# Recognition of UspA by a minibinder

The target was the putative universal stress protein UspA from Nonlabens ulvanivorans.

Target sequence: MKKILLPTDFSKASINAMEYAVQLFKNEKCTFYVLNTYEPVALYTSTTYGNDPGLDLEIGELFKKKSKEQVQKVIDEVSSKYEDEHHHYKVISTFNMLSIEVNQLVKDYNIELIIMGDKWSYWS

Starting binder: LLLLILVDEDGRVSLRFVPLKNSDRPTSPETIKEILEKVRKLNPDADFALAAVEAALEAAAAQ

Computed backbone of the complex, before any changes:
Amino acid sequence: MKKILLPTDFSKASINAMEYAVQLFKNEKCTFYVLNTYEPVALYTSTTYGNDPGLDLEIGELFKKKSKEQVQKVIDEVSSKYEDEHHHYKVISTFNMLSIEVNQLVKDYNIELIIMGDKWSYWS
Amino acid sequence: LLLLILVDEDGRVSLRFVPLKNSDRPTSPETIKEILEKVRKLNPDADFALAAVEAALEAAAAQ
């Protein structure tokens, strides 16, 4: 079984990348790890002092919920268009920088390939 | 090194290698070759990307 990482920011390029991945591995047993990393609005980083940590937790849970919902929506759209019984999808929604999370997931899940929207500058 | 496939808004495909800080499991040469064959079949005009990846593999082996 191949393990493929699919980062998405819900852009057209990232959706194209997911569709490409599904077509590339047509009829192959694969798990697609669909990743969205979210960063809460920088303004709440006023956690410098005099902050409200309870509010930060609530905002974080809202962003995570929206991230999960959007990832699942994209999975549903792509999988309905390219139905394949050999394909499995995992939702990963994480508060992190993309490059950091990608490195972690590659190690944790033995990812063999990354397919993503045209964001090469993240690594240069 | 891990193989990376980039796709743009127009659906154009390019291949890169990603340096991994924490990975002890780079994409194996056999897996890279398998993926390159799949890319070639799906995108016949991706030959320039395949040649670049093959050259990178050979250069890495020479080091």
């Amino acid at each position: 079984m191949k393990k493929i990482l699919l980062p998405t920011d819900f852009s057209k390029a990232s959706i194209n990348a997911m569709e490409y991945a599904v077509q590339l591995f047509k009829n192959e047993k694969c798990t697609f790890y669909v990743l969205n990393t979210y960063e809460p609005v920088a303004l709440y980083t006023s956690t410098t002092y005099g902050n409200d940590p309870g509010l930060d937790l609530e905002i974080g849970e809202l962003f995570k919920k929206k991230s999960k919902e959007q990832v699942q929506k994209v999975i549903d759209e792509v999988s309905s268009k390219y139905e394949d019984e050999h394909h499995h999808y995992k939702v990963i929604s994480t508060f992190n920088m993309l490059s950091i999370e990608v490195n972690q997931l590659v190690k944790d899940y033995n990812i063999e390939l990354i397919i993503m929207g045209d964001k090469w500058s993240y690594w240069s | 090194l891990l193989l990376l496939i980039l796709v743009d808004e127009d659906g154009r495909v390019s291949l890169r290698f990603v340096p991994l800080k924490n990975s002890d499991r780079p994409t194996s040469p056999e897996t890279i070759k398998e993926i390159l064959e799949k890319v070639r079949k799906l995108n016949p005009d991706a030959d320039f990307a395949l040649a670049a990846v093959e050259a990178a593999l050979e250069a890495a082996a020479a080091q």

Every verdict on binding came from a predicted interface, so structures and outcomes alike were computed, not measured.

## The paired strands

The first design, L3Y with F17Y, was a poorer predicted binder than the starting sequence, which remained the reference, the best design so far and the basis for the next. Binder L3, in the first strand, had rested against target L113. Tyrosine kept the backbone hydrogen bond to target I114 but lost that packing, suggesting that a bulky ring fitted less well than leucine. Binder position 17 made no lasting contact in either form.

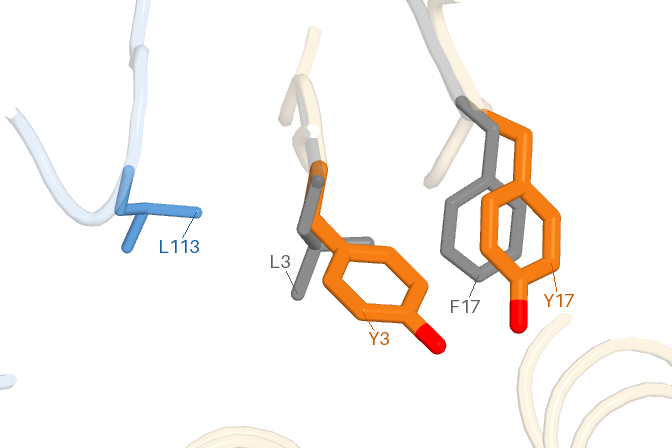
L3Y and F17Y are shown with target L113, with old side chains in gray, new ones in orange and target residues in blue. Each close-up shows one of several predicted models, with close polar atoms joined by dashes; the text goes by what most predictions agree on, which may be fewer bonds.

With L2I and P19E, predicted binding was essentially unchanged, and neither was kept. Binder L2 lay against target V106, E112 and I114, and isoleucine also reached I111 and L113. Binder loop position 19 had no stable contact before or after. The broader packing brought no net benefit in this pairing.

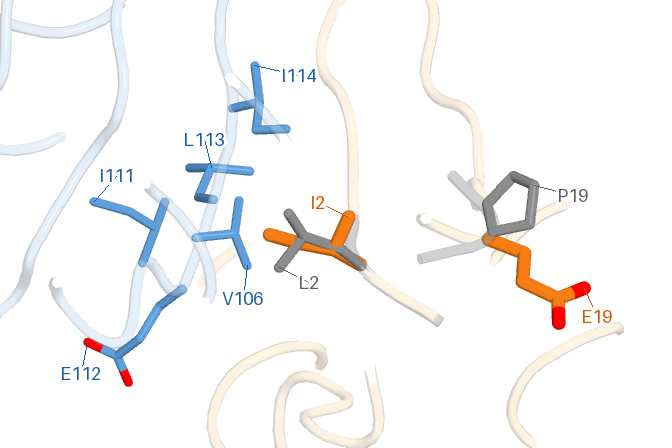
L2I and P19E are shown with target V106, I111, E112, L113 and I114.

The combination of D8V, R16W, K21Q and R25T was predicted to impair binding and was discarded. Binder D8 had formed a backbone hydrogen bond to target N16. In a shifted pose, valine instead met target A17 and Y20 and paired with the backbone of M116. Binder L4 now bonded to the backbone of target I114, while binder L2 lost its packing, as though the strand had slipped. Among the other substituted residues, T25 engaged target N110, Q21 still only grazed target N103, and W16 found no partner.

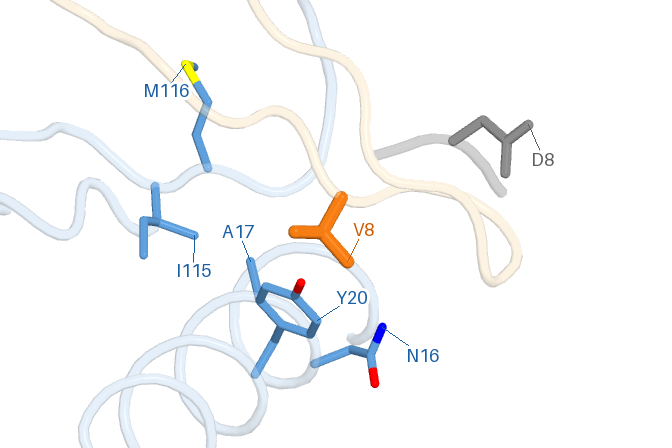
D8V is shown with target N16, A17, Y20, I115 and M116, with the old binder superimposed on the new pose.

A design bearing L3F, E9M, V18A and N43E was computed to be unfavorable, leaving the reference in place. Binder F3 still touched target L113 but lost its backbone bond to I114. In the binder's loops, M9 moved from target A13 to K12, and E43 lay against target Y20 without asparagine's hydrogen bond. Shortening V18 in the second strand removed a contact with target W123. Any of these changes could have contributed.

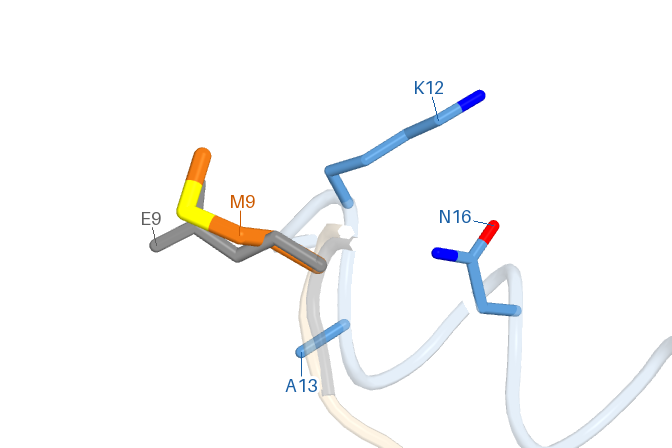
E9M is shown with target K12, A13 and N16.

Together, L6G and N43S were predicted to improve binding, and this design became the reference. Binder L6 had leaned on target M116 and D118, whereas glycine only brushed M116 and W120. Serine preserved both the hydrogen bond and the packing with target Y20. The contacts did not explain the gain. Smaller residues may have eased crowding, but neither substitution was tested alone.

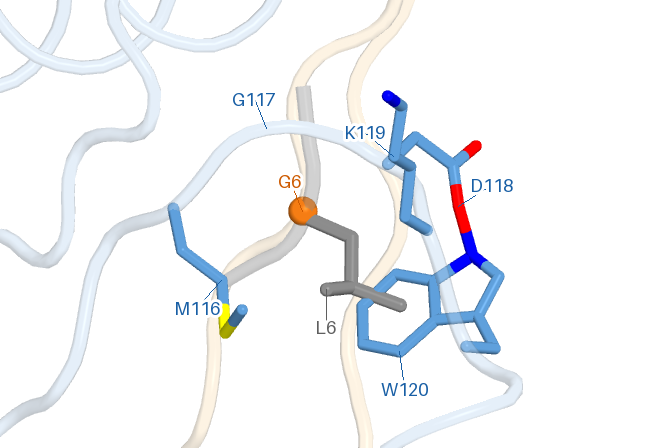
L6G is shown with target M116, G117, D118, K119 and W120.

## The nonpolar surfaces flanking the strands

The pair R16F and L20V was predicted to be harmless but offered no advantage, so the reference stood. Binder R16, in the second strand, had lain against target W120, a contact that phenylalanine did not maintain. Valine at loop position 20 reached target V106 as leucine had, so a shorter aliphatic side chain appeared sufficient there.

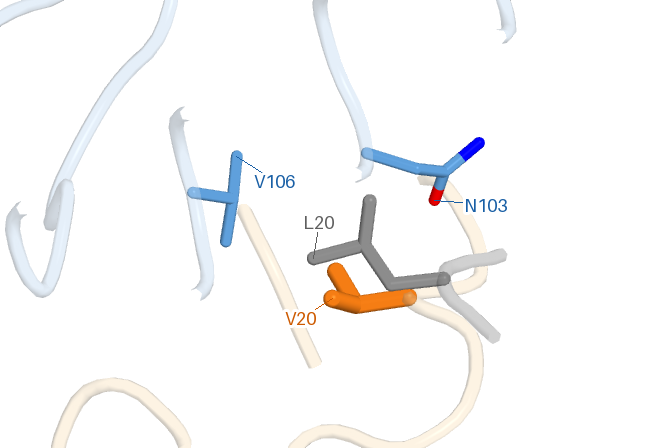
L20V is shown with target N103 and V106.

Predicted binding was greatly reduced by V13E with I35M, and both were dropped. Binder E13 still met target Y20, but placed a carboxylate where a nonpolar group had covered the ring. In the binder's first helix, M35 added target L24 to isoleucine's partners, F25 and L113. The pose moved: binder L1 paired with the target strand, while binder L2 and L3 lost packing. Either the charge or methionine's different shape might have disturbed the fit.

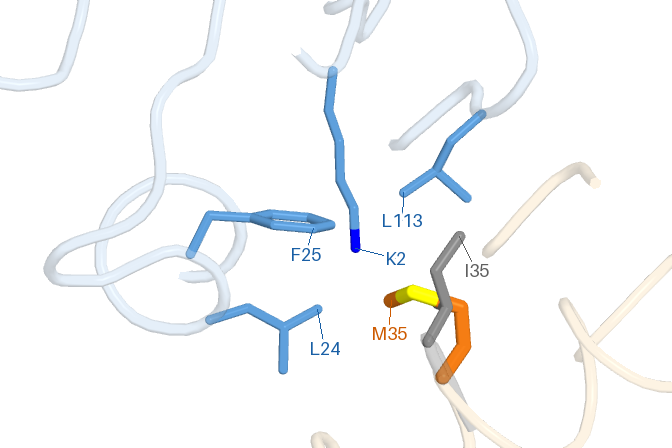
I35M is shown with target K2, L24, F25 and L113.

The set L4Q, P19L, N22G and I35V was predicted to be harmful and was not retained. Binder L4 had touched target I114, M116, W120 and W123, but polar glutamine lost both tryptophans. Binder V35 kept target L113 and no longer reached F25. The binder's loop positions 19 and 22 had offered only glancing contacts. Reduced hydrophobic coverage plausibly outweighed a new salt bridge between binder R16 and target D118.

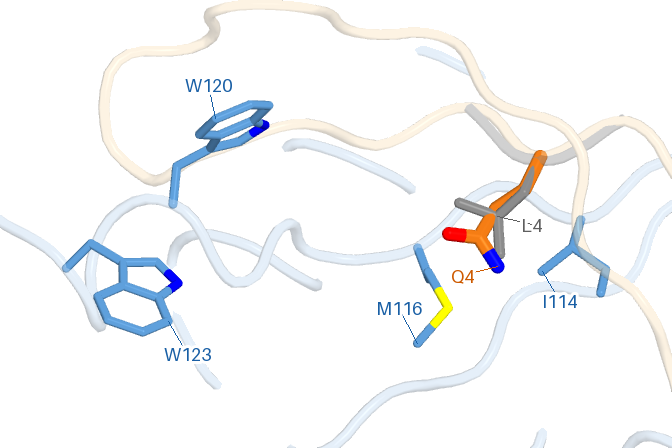
L4Q is shown with target I114, M116, W120 and W123.

## The ends of the first strand and nearby loops

Introducing V7R and T31K gave a much poorer predicted binder, which was set aside. Binder V7 had nestled against target N16, A17 and Y20. Arginine retained the backbone bonds to target M116 and D118 but lost N16, and the backbone bonds from binder D8 to target N16 and binder K21 to target N103 disappeared. A long, charged side chain probably suited this compact site badly. Binder K31, in the first helix, gained a salt bridge with target E112 that did not rescue the design.

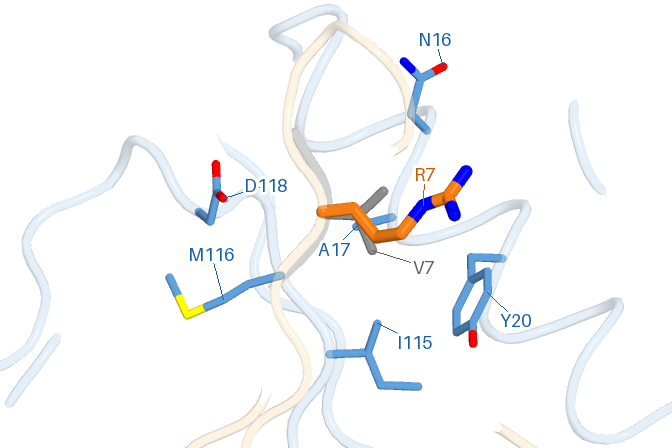
V7R is shown with target N16, A17, Y20, I115, M116 and D118.

The substitutions G11K, R25W, E37A and A59Y were jointly computed to be favorable, and all entered the reference. Lysine gave binder position 11 a side chain to lay against target N16, which glycine had scarcely reached. Binder W25 gave up arginine's contact with target N110, yet binder P26, T27 and L2 gained packing with target V106, E112 and I111, respectively. The loop may have settled more closely. The binder's helical positions 37 and 59 made no persistent contact, and no single substitution could be credited.

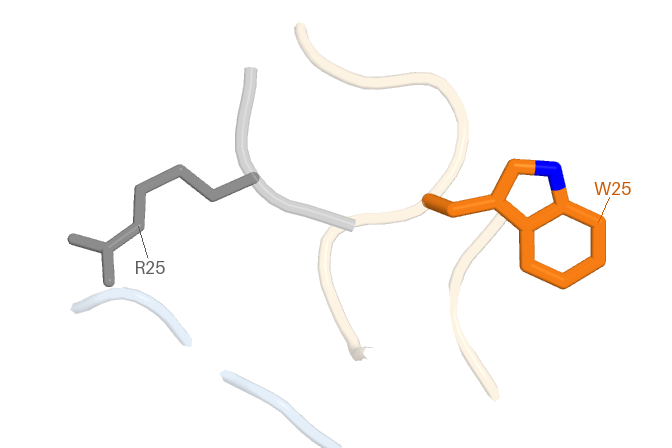
R25W is shown with the old binder superimposed on the new pose and no target residue near enough to draw.

In combination, L2E and V7D were predicted to impair binding severely, and the reference was retained. Both binder positions lost all stable contact, including the backbone bonds from position 7 to target M116 and D118. As the pose changed, binder L3 and L4 also lost interactions with the target strand. Carboxylates are costly to remove from water, which probably made them poor replacements at these largely nonpolar sites. New contacts, including a salt bridge from binder D10 to target K119, did not compensate.

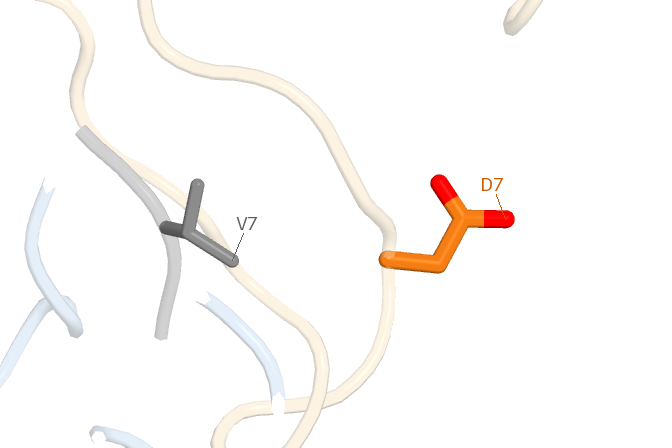
V7D is shown with the old binder overlaid on the new pose and no target residue within drawing range.

## Side-chain packing along the sheet

Predicted binding was reduced with L20F and I35A, so neither was carried forward. Binder F20 added target N103 to its contact with V106, but binder A35 reached neither target F25 nor L113. Binder L4 and R16 also lost target W120, and binder L2 lost target I111, although new polar contacts formed with target D118 and E112. As with I35V, shortening the helix residue may have left a hydrophobic patch underfilled.

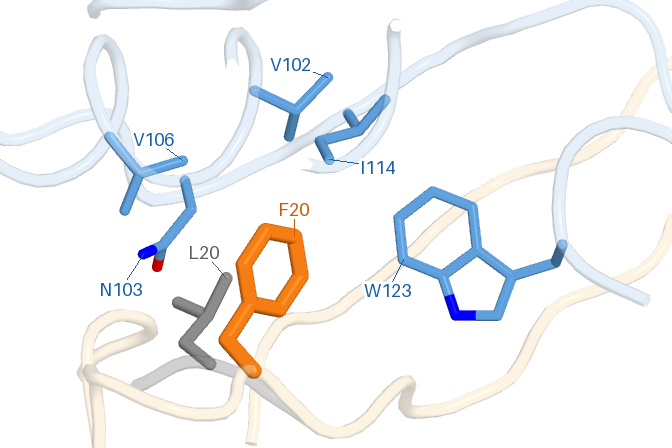
L20F is shown with target V102, N103, V106, I114 and W123.

Four first-strand substitutions, L3Y, I5M, G6Y and D8M, were computed to be strongly unfavorable and were not adopted. Binder Y3 again lost target L113, and binder M5 exchanged that same partner for target L24. Binder Y6 covered target M116, D118 and W120, and binder M8 also met D118. Meanwhile, binder L2 and V7 lost some packing, and binder E9 approached the like-charged target D118. The added bulk may have kept the strand from seating properly.

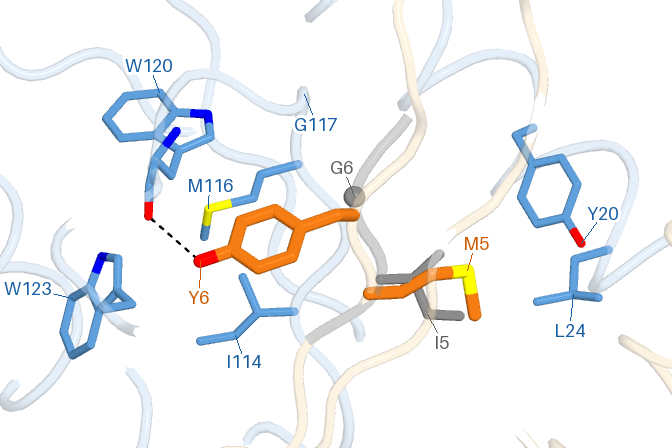
I5M and G6Y are shown with target Y20, L24, I114, M116, G117, W120 and W123.

## The target helices at the rim

Pairing L2I with K11Y was predicted to be helpful, and the result became the reference. Binder I2 added target L113 to its contacts. Where binder K11 had only rested on target N16, tyrosine packed against and hydrogen-bonded to both N16 and E19, its ring and hydroxyl seemingly suiting this polar helix face. Binder L4 and R16 lost target W120. The earlier neutral result with L2I pointed toward tyrosine as the source of the gain, without isolating it.

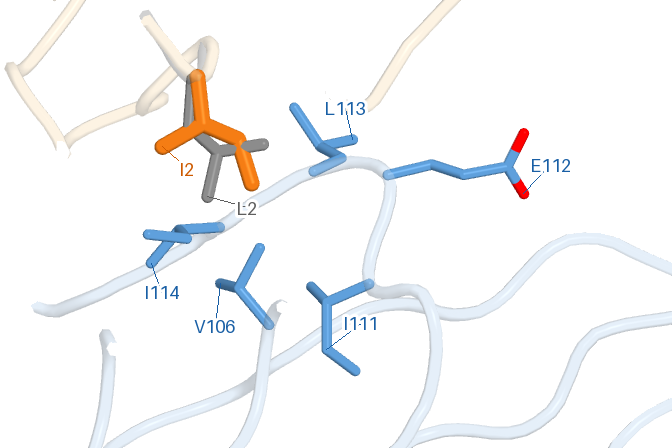
L2I is shown with target V106, I111, E112, L113 and I114.

The design with L4A, Y11V, E34S and L42V was a poorer predicted binder and did not replace the reference. Binder A4 touched target W120 in place of I114, M116 and W123. Binder V11 retained packing with target N16 but lost E19 and the hydrogen bonds. In the binder's first helix, S34 gave up the salt bridge to target K2, along with a possible repulsion from E28, and V42 fell short of target Q23. Every shortened side chain surrendered something, so the cause could not be singled out.

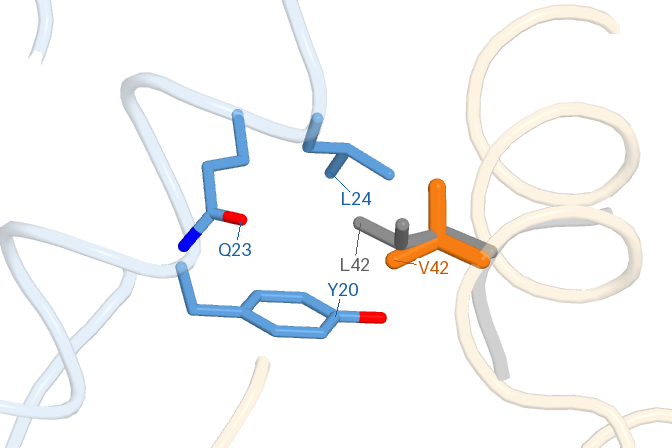
L42V is shown with target Y20, Q23 and L24.

With S23V and A56E, predicted binding was improved, and both were kept. Binder S23 had lacked a stable partner, whereas valine lay against target K107, presumably along the lysine's hydrocarbon stem. Nearby, binder L20 gained contact with target N103. Position 56, in the binder's second helix, had no lasting contact, making the loop the likelier, though unproven, explanation.

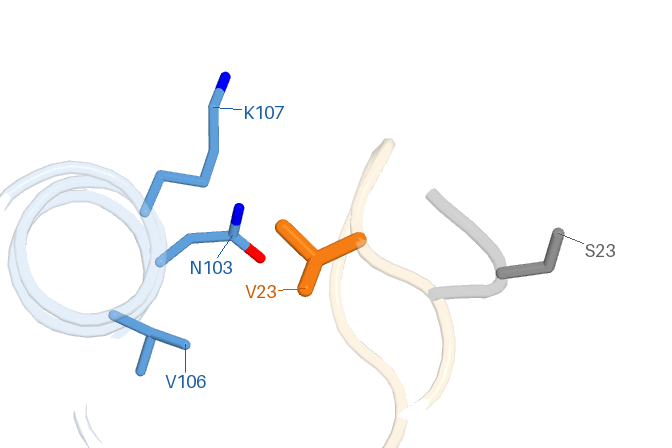
S23V is shown with target N103, V106 and K107, with the old binder superimposed on the new pose.

## The interface as a whole

This last design was the best overall, a far better predicted binder than the start, with a confidently modelled interface. It carried L2I, L6G, G11Y, S23V, R25W, E37A, N43S, A56E and A59Y.

Final binder: LILLIGVDEDYRVSLRFVPLKNVDWPTSPETIKEILAKVRKLSPDADFALAAVEAELEYAAAQ

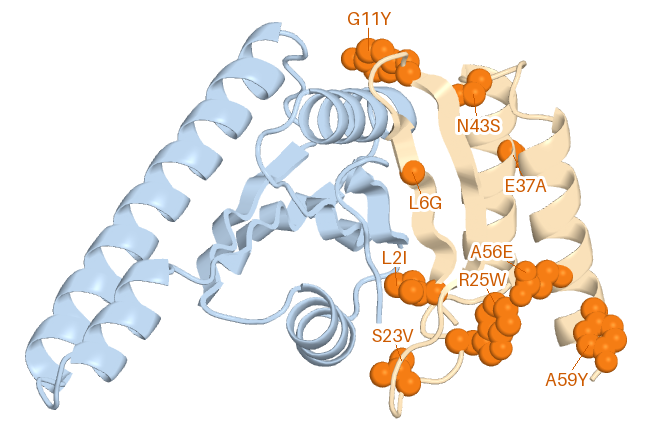
The final complex is shown with the target in pale blue, the binder in pale orange and side chains that differ from the start as orange spheres.

The predictions favored a binder strand whose positions 3, 5 and 7 paired with the backbone of target I114, M116 and D118. Aliphatic side chains supported that pairing: isoleucine or leucine at binder position 2, leucine at 3 and 4, isoleucine at 5 and valine at 7, with glycine accommodated at 6. Alongside, binder V13, I35, V39 and L42 covered the target patch formed by Y20, L24, F25 and L113, while binder E34 and K38 formed salt bridges with target K2 and E28. At the rim, the favored designs offered tyrosine at 11 for target N16 and E19, a small hydrogen-bonding residue at 43 for target Y20, and aliphatic residues at 20 and 23 for target N103, V106 and K107.

Because substitutions always came in groups, these preferences remained inferences. Within that limit, the predictions argued against charge at binder positions 2, 7 and 13, aromatic rings at 3 and 6, polar or very small residues at 4, hydrophobic replacements for D8, and any of the tested departures from isoleucine at 35.